The target is a bacterial protein containing a lysozyme inhibitor LprI-like N-terminal domain. Its site is a largely helical surface, bordered by loops, where hydrophobic side chains lie among charged and polar ones.

Target sequence: MIWSLLLVAMQPEGLPSCDKEKADQGIQQEMNICAANDFFIADQEMNAAWALARAKMKELDKSYADHPGPPEADLRSYFEILLSAQRAWLKYRDEHCRLDGYRARGGSLEPLLVSTCKTVLTEARTKELRELAETY

Starting minibinder, 79 residues long: MIEFIRRVILRAIEFFRRVIRRVLRALRSRDPEYIFELSSLIEDDDDGDFTLRAYASYRRDDSGKITELTILFRLSDLR

Predicted complex (target, then binder):
Amino acid sequence: MIWSLLLVAMQPEGLPSCDKEKADQGIQQEMNICAANDFFIADQEMNAAWALARAKMKELDKSYADHPGPPEADLRSYFEILLSAQRAWLKYRDEHCRLDGYRARGGSLEPLLVSTCKTVLTEARTKELRELAETY
Amino acid sequence: MIEFIRRVILRAIEFFRRVIRRVLRALRSRDPEYIFELSSLIEDDDDGDFTLRAYASYRRDDSGKITELTILFRLSDLR
């Protein structure tokens, strides 16, 4: 059996390009690759929005430390709560979209459903993180 | 600092093993499997959290043989 060898690369900004013309024609392999690219882009945008929200919450933590209120039990900082929410959300995204992919479980459509679901959820989360950074 | 780097490396190695096992399963698959991605949240109580992602895709020719396999890694620091 002869087949091309694996190419392993660390590429901080790139994925293999998909052929959008073939994807528009309904070629499943290309639709799945294009959807994965869309998710990779959405995930990068969320990471950028996360950095902004993180900075805002850490700024509030510094401001609160300068003028703390009365001692209270179980108070977490602004950043600790933001981080806890992001951890929970990341796990929710993965499990929810895995279940959404199970609508086509075991078939070639399954990865497309997973990636599309993750893109939608990730774009919505990006808006939430930007709002926290800008208007909190 | 040295302990933090060591923990990240060890968790990355385990993640690599998960990716390799998933790729090997895909190579043996009877059904077409065009793309998958794996992600892992690496939690570190002392130093911070990371998200490690691997995106793997492959192409098949008309005979069903795999002609291309690409794996990309991304590490994101949540802290």
């Amino acid at each position: 059996m002869i087949w091309s060898l694996l190419l392993v690369a660390m590429q901080p900004e790139g994925l293999p390009s998909c052929d959008k013309e073939k994807a528009d024609q309904g070629i499943q392999q290309e639709m799945n690759i294009c959807a994965a690219n869309d998710f990779f882009i959405a995930d990068q945008e969320m990471n950028a929005a996360w950095a902004l929200a993180r900075a805002k919450m850490k700024e509030l933590d510094k401001s609160y430390a300068d003028h703390p209120g009365p001692p209270e039990a179980d108070l977490r900082s602004y950043f600790e709560i933001l981080l806890s929410a992001q951890r929970a959300w990341l796990k929710y995204r993965d499990e929810h979209c895995r279940l959404d992919g199970y609508r086509a479980r075991g078939g070639s459509l399954e990865p497309l459903l997973v990636s599309t679901c993750k893109t939608v959820l990730t774009e919505a989360r990006t808006k939430e993180l930007r709002e926290l950074a800008e208007t909190y | 600092m040295i302990e933090f780097i060591r923990r990240v490396i060890l968790r990355a190695i385990e993640f690599f093993r998960r990716v390799i096992r998933r790729v090997l399963r895909a190579l043996r698959s009877r059904d077409p499997e065009y793309i998958f991605e794996l992600s892992s949240l690496i939690e570190d109580d002392d130093d911070g959290d990371f998200t490690l992602r691997a995106y793997a895709s492959y192409r098949r020719d008309d005979s069903g043989k795999i002609t291309e396999l690409t794996i990309l890694f991304r590490l994101s620091d949540l802290r």

Every structure and outcome here is computed, and none is measured.

The binder initially meets the target with three strands and their adjoining loops. Its R59, R53 and D49 form salt bridges with the target's E30, D43 and R87, respectively, while its I35, Y55 and L78 supply packing. A variant's swaps are carried forward only if it improves on the running best.

The first variant combines R53W and R59G, and our calculations indicate that it disfavors complex formation. Both arginines lie in the second strand, and neither replacement can pair by charge with target D43 or E30. Losing those salt bridges is a plausible cause, although the variant cannot be placed reliably on the target.

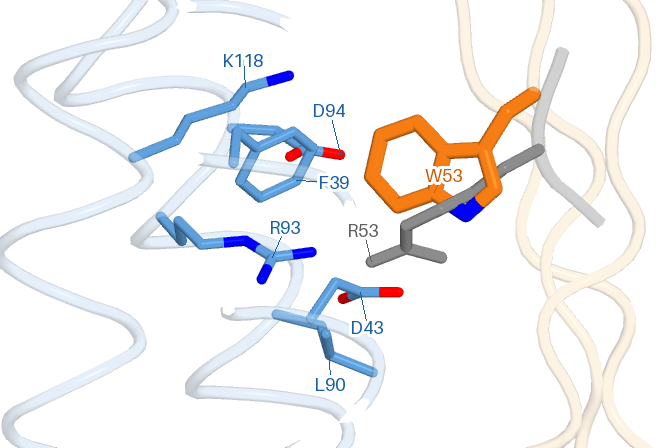
R53W is shown near target F39, D43 and R93, with the old side chain gray, the new one orange and target residues blue. In every panel, a dashed line is a polar contact in that particular model; the text counts only contacts that most of the models share.

For R53W with I71H, the model predicts severely impaired binding. The charge facing target D43 is again removed, and a polar ring replaces the third-strand isoleucine that rested against target L6. No dependable arrangement emerges to show which matters more.

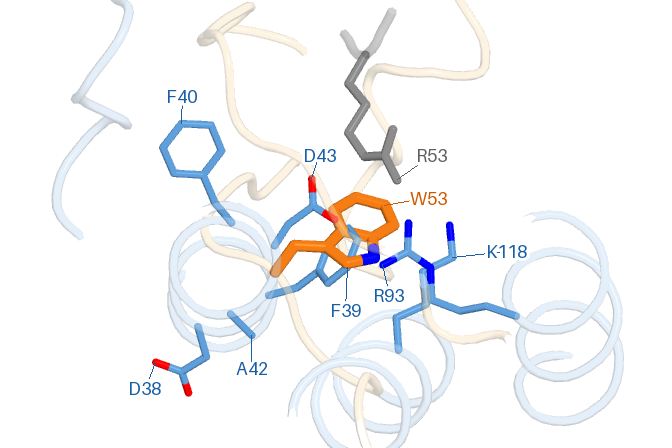
R53W is overlaid on the earlier pose beside target F39, F40 and D43.

The predicted affinity of the L41E, I66F variant comes out far behind the running best. Binder L41, in the first strand, lay against target R87, whereas the loop residue I66 had no lasting contact. Glutamate might seem a natural partner for arginine, but the modelled complex is too uncertain to support that pairing.

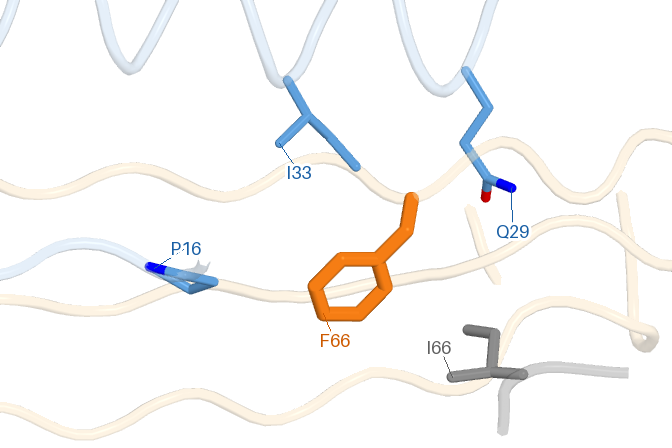
I66F is overlaid on the earlier pose near target P16, Q29 and I33.

Our calculations indicate that E37N with D77P favors complex formation, making this the running best. In the first strand, E37 touched target F39 and paired with K118; the neutral asparagine instead meets target S108 as the binder shifts. Proline keeps the third strand's backbone hydrogen bond to target R54. Binder G48 and Y55 gain hydrogen bonds to target R87 and D43, while binder S39 loses its bond to D94. The benefit may come from this repositioning, and neither swap can be credited alone.

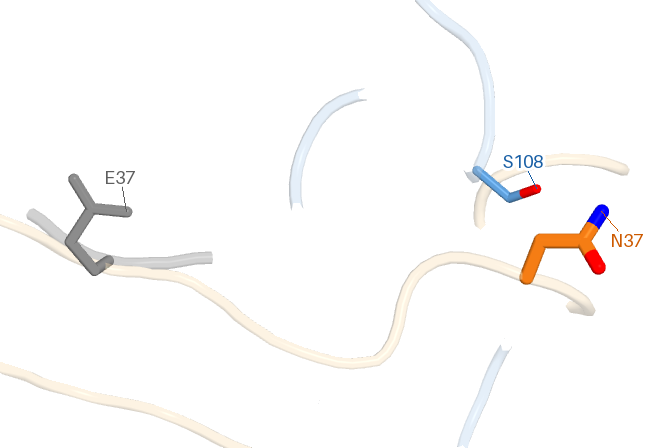
E37N appears beside target S108, with the old binder overlaid on the new pose.

For R74F with R79Q, the model predicts impaired binding. Phenylalanine preserves the third strand's packing against target F40 but cannot hydrogen-bond to Q44. At the binder's tip, glutamine gives up contact with target F79 and a backbone bond to K58. These losses may outweigh removing a positive charge near target R87.

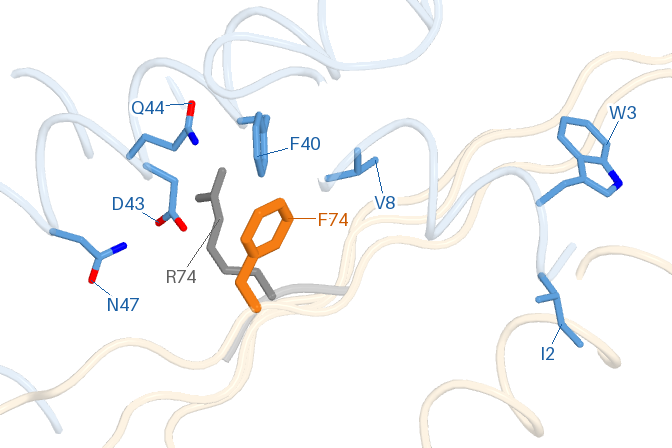
R74F is shown with target F40, D43, Q44 and N47.

The expected affinity of the S39Y, R74Y variant falls behind the running best. First-strand S39 only grazed the target, and tyrosine finds no steady partner there. Binder Y74 lies against target Q11, P12 and F40 but lacks the bond to Q44. The binder also moves, pulling its Y55 off target F39 and F40, which may offset the contacts gained elsewhere.

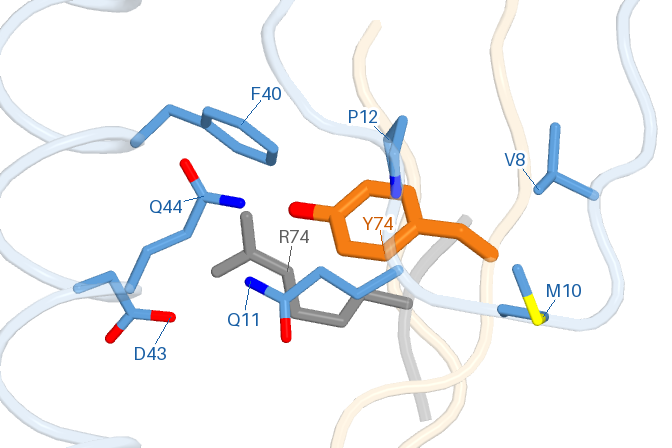
R74Y is shown with target Q11, P12, F40 and Q44.

Calculations indicate that N37S with S57F strongly disfavors complex formation. Binder N37 rested on target S108, and second-strand S57 lightly brushed target L15 and I33. A phenyl ring may be too large for that space, but without a trustworthy pose this remains conjecture.

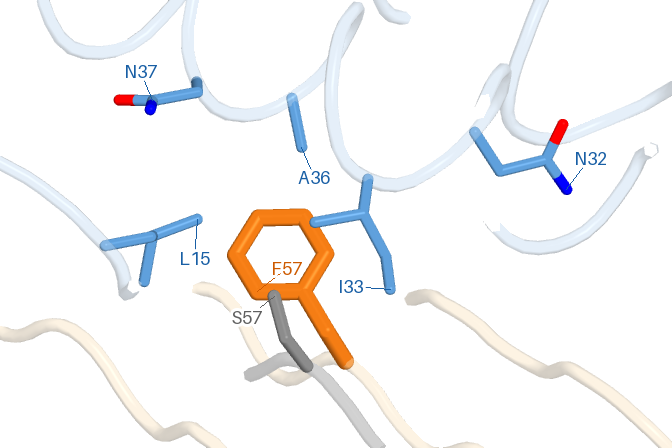
S57F is overlaid on the earlier pose near target L15, I33 and A36.

For R74Y with L75V, the prediction is impaired binding. The arginine that bonded to target Q44 is again replaced, while its neighbor L75 had no regular target contact to lose. The new contacts cannot be assigned with confidence.

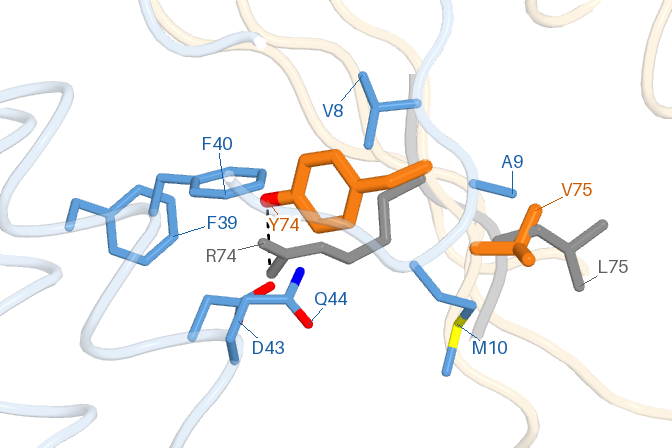
R74Y and L75V are shown near target F39, F40 and Q44.

The computed affinity of the R59V, R74W variant comes out far behind. Its placement is uncertain, but valine cannot reproduce the salt bridge from binder R59 to target E30 or its hydrogen bond to the S17 backbone. Every aromatic tried at binder position 74 has accompanied a setback, though always alongside another swap.

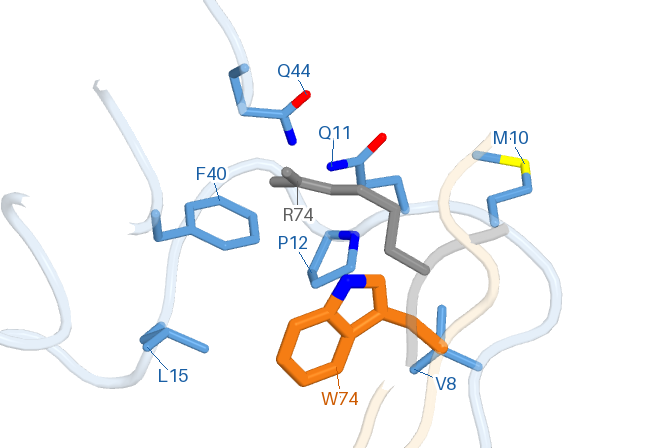
R74W is shown with target Q11, L15, F40 and Q44.

Our calculations indicate that R59N with L78K strongly disfavors complex formation. Asparagine removes the charge facing target E30, and lysine puts a charge where the terminal loop's leucine lay against target W50. Either could be costly, and no reliable structure distinguishes them.

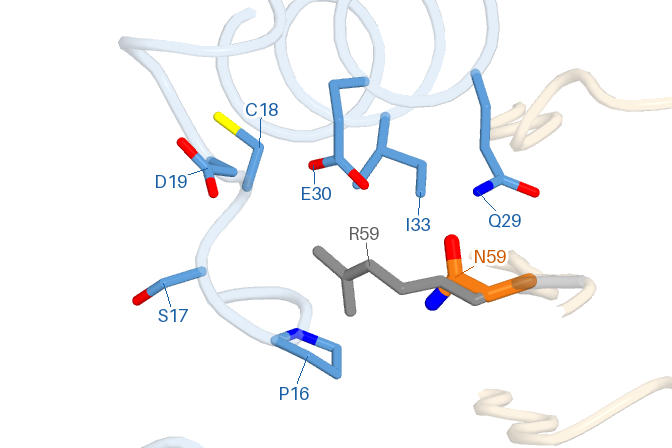
R59N is overlaid on the earlier pose beside target S17, Q29, E30 and I33.

For G48D with R79Q, the model predicts weaker binding. In the second strand, aspartate trades glycine's backbone bond to target R87 for a salt bridge. The pose shifts, and binder Q79 again lacks the hold on target K58 and F79. A new salt bridge thus does not guarantee a better design.

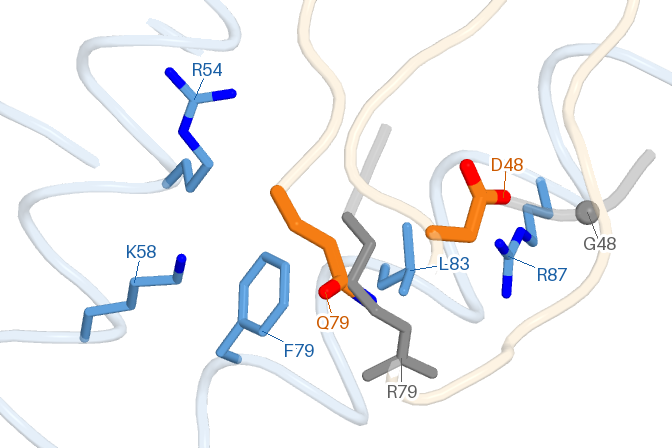
R79Q and G48D are shown with target K58, F79 and R87.

The predicted affinity of the I35V, S76N variant comes out ahead, and both swaps are kept. First-strand I35 no longer has a steady contact by this stage, and valine only skims target S108 and P111. In the third strand, asparagine retains serine's hydrogen bond to target N47 and adds packing against it. That closer fit may contribute, even as binder R59 loses its bond to target S17.

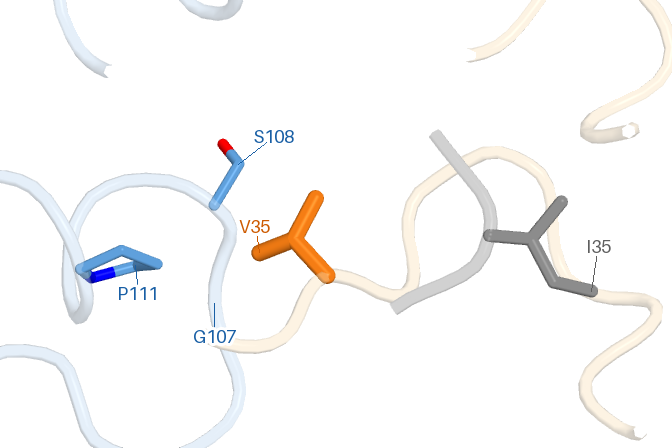
I35V appears near target G107, S108 and P111, with the old binder overlaid on the new pose.

Calculations indicate that D46Q with L78F disfavors complex formation. Neutralizing the loop aspartate removes a salt bridge to target K91, and the glutamine's backbone bonds to target K58 instead. Phenylalanine still touches target W50 but loses leucine's backbone bond to it and the packing against target L83. A larger hydrophobic group does not appear to fit better here.

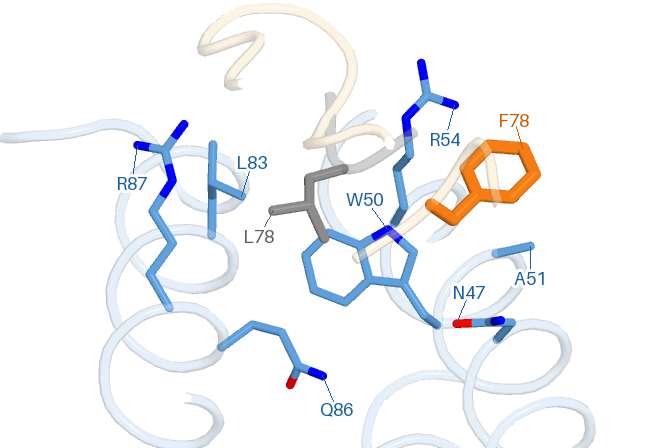
L78F is shown with target W50, R54 and L83.

For F36W with F73Q, the model predicts impaired binding. First-strand F36 scarcely reached target P111, whereas tryptophan settles against target N32. Binder Y55 is displaced from target F39 and D43 toward P16, A36 and N37. Third-strand position 73 has no steady target contact in either form, so any effect there may act through the binder's own fold.

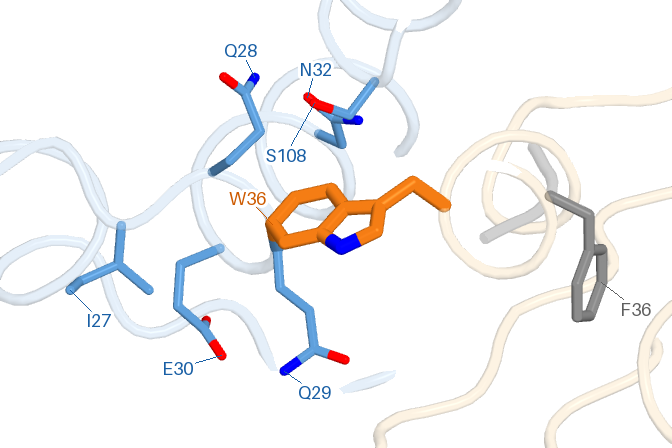
F36W appears near target Q28, Q29 and N32, with the old binder overlaid on the new pose.

The computed affinity of the Y55Q, R74Q variant comes out ahead, and it becomes the running best. In the second strand, Y55 lay against target L15, F39 and F40 and hydrogen-bonded to D43 and Q44. The slimmer glutamine bonds to the backbone of target A36 and touches A36 and F40. Binder R74 is by now only loosely engaged, as is its replacement. The binder shifts, bringing its E33 against target N32 and P111 and its Y34 against Q28. Better seating of this loop may compensate for the lost aromatic contacts.

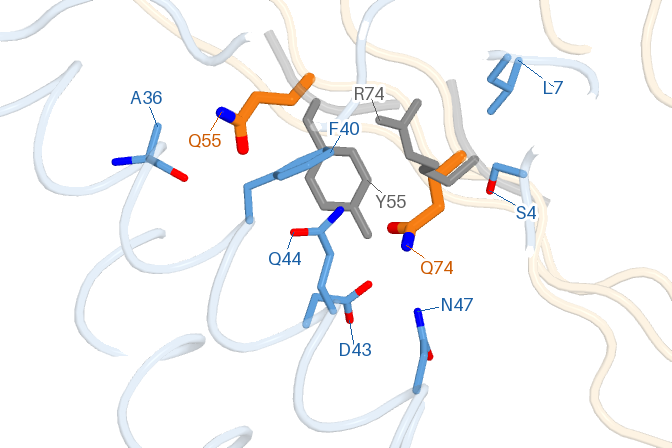
Y55Q and R74Q are shown with target A36, F40, D43 and Q44.

Our calculations indicate that E33Q with N76Q favors complex formation, so both swaps are carried forward. Binder Q33 keeps the backbone bond to target N32 and the packing against P111, and adds hydrogen bonds to target E110 and the G107 backbone. This is a plausible source of the gain, since an amide can donate hydrogen bonds where glutamate cannot, and it is not repelled by E110. Binder Q76 still touches target N47 but no longer bonds to it.

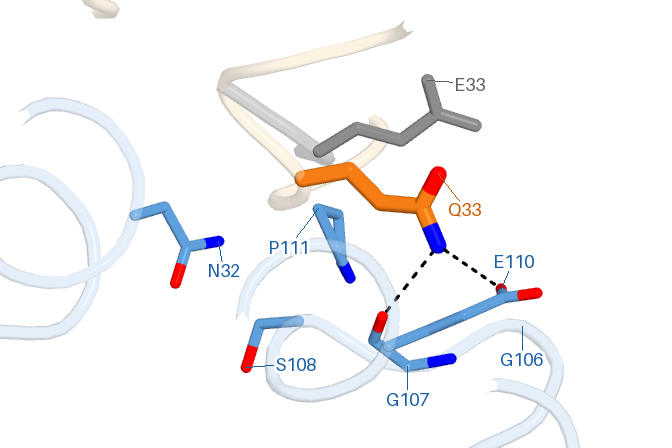
E33Q is shown with target N32, G107, E110 and P111.

For L41W with L78M, the model predicts greatly impaired binding. Tryptophan loses leucine's packing against target R87 and K91. Methionine merely brushes target R54, giving up backbone bonds to W50 and R54 and packing against W50 and L83. Binder S39 and E43 also lose their links to target D94 and K91, suggesting that one or both leucines help seat this region.

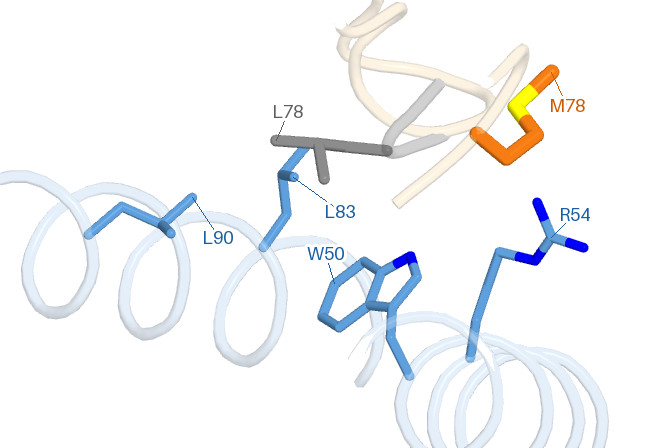
L78M is shown with target W50, R54, L83 and L90.

The expected affinity of the R53H, Q76S variant falls behind the running best. Serine restores a hydrogen bond to target N47, but the shorter, mostly neutral histidine loses both the salt bridge to target D43 and the packing against F39. Binder Q55 also loses its bond to target A36. Together with the R53W variants, this suggests that arginine's reach and charge matter here.

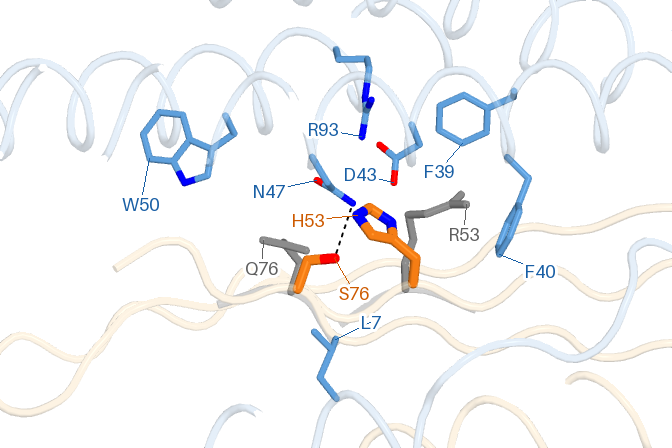
R53H and Q76S are shown with target F39, D43 and N47.

Calculations indicate that V35F with Q76T strongly disfavors complex formation. Valine now nestles against target N32, I33 and A36, whereas phenylalanine lies against Q29 and S108, and binder Q33 loses its hydrogen bonds. Threonine both touches and bonds to target N47, so disruption of the binder's loop by the bulky ring is the likelier explanation.

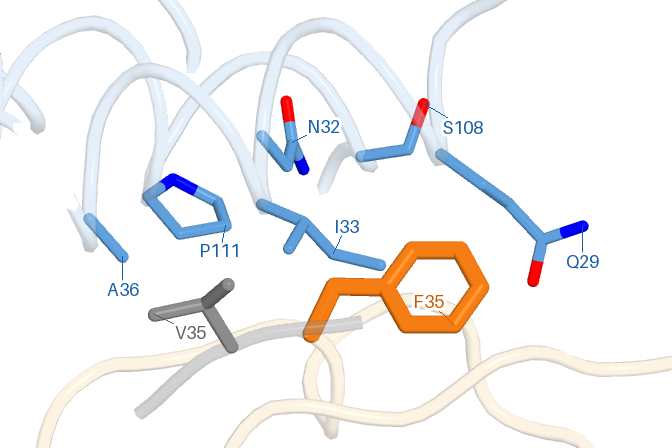
V35F is shown with target Q29, N32, I33, A36 and S108.

The best design overall is therefore the one reached with E33Q and N76Q. It differs from the start by E33Q, I35V, E37N, Y55Q, R74Q, S76Q and D77P, and is predicted to bind far better, with a confidently modelled interface.

Final sequence: MIEFIRRVILRAIEFFRRVIRRVLRALRSRDPQYVFNLSSLIEDDDDGDFTLRAQASYRRDDSGKITELTILFQLQPLR

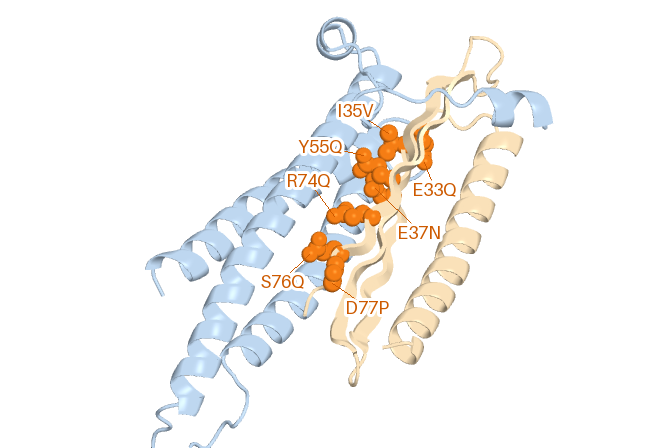
The whole final complex shows the target in pale blue and the binder in pale orange, with side chains that differ from the start as orange spheres.

For this target, the predictions favor a binder with complementary charges spread along its strands: arginines at 53 and 59 facing target D43 and E30, and acidic residues at 43 and 49 facing target K91 and R87. They favor modest aliphatic side chains for packing, with binder V35 against target N32, I33 and A36, binder L41 against R87 and K91, and binder L78 against W50 and L83. The binder's terminal R79 appears worth keeping for its contacts with target K58, F79 and E80, despite the like charge of R87 nearby.

Neutral amides suit binder position 33, beside target G107 and E110, position 55, beside the target's A36 backbone, and position 76, beside target N47. The changes to avoid are removing the salt-bridging arginines, replacing the interface leucines and introducing bulky aromatics along the strands. Because the swaps come in pairs, each preference is an inference about side chains working together.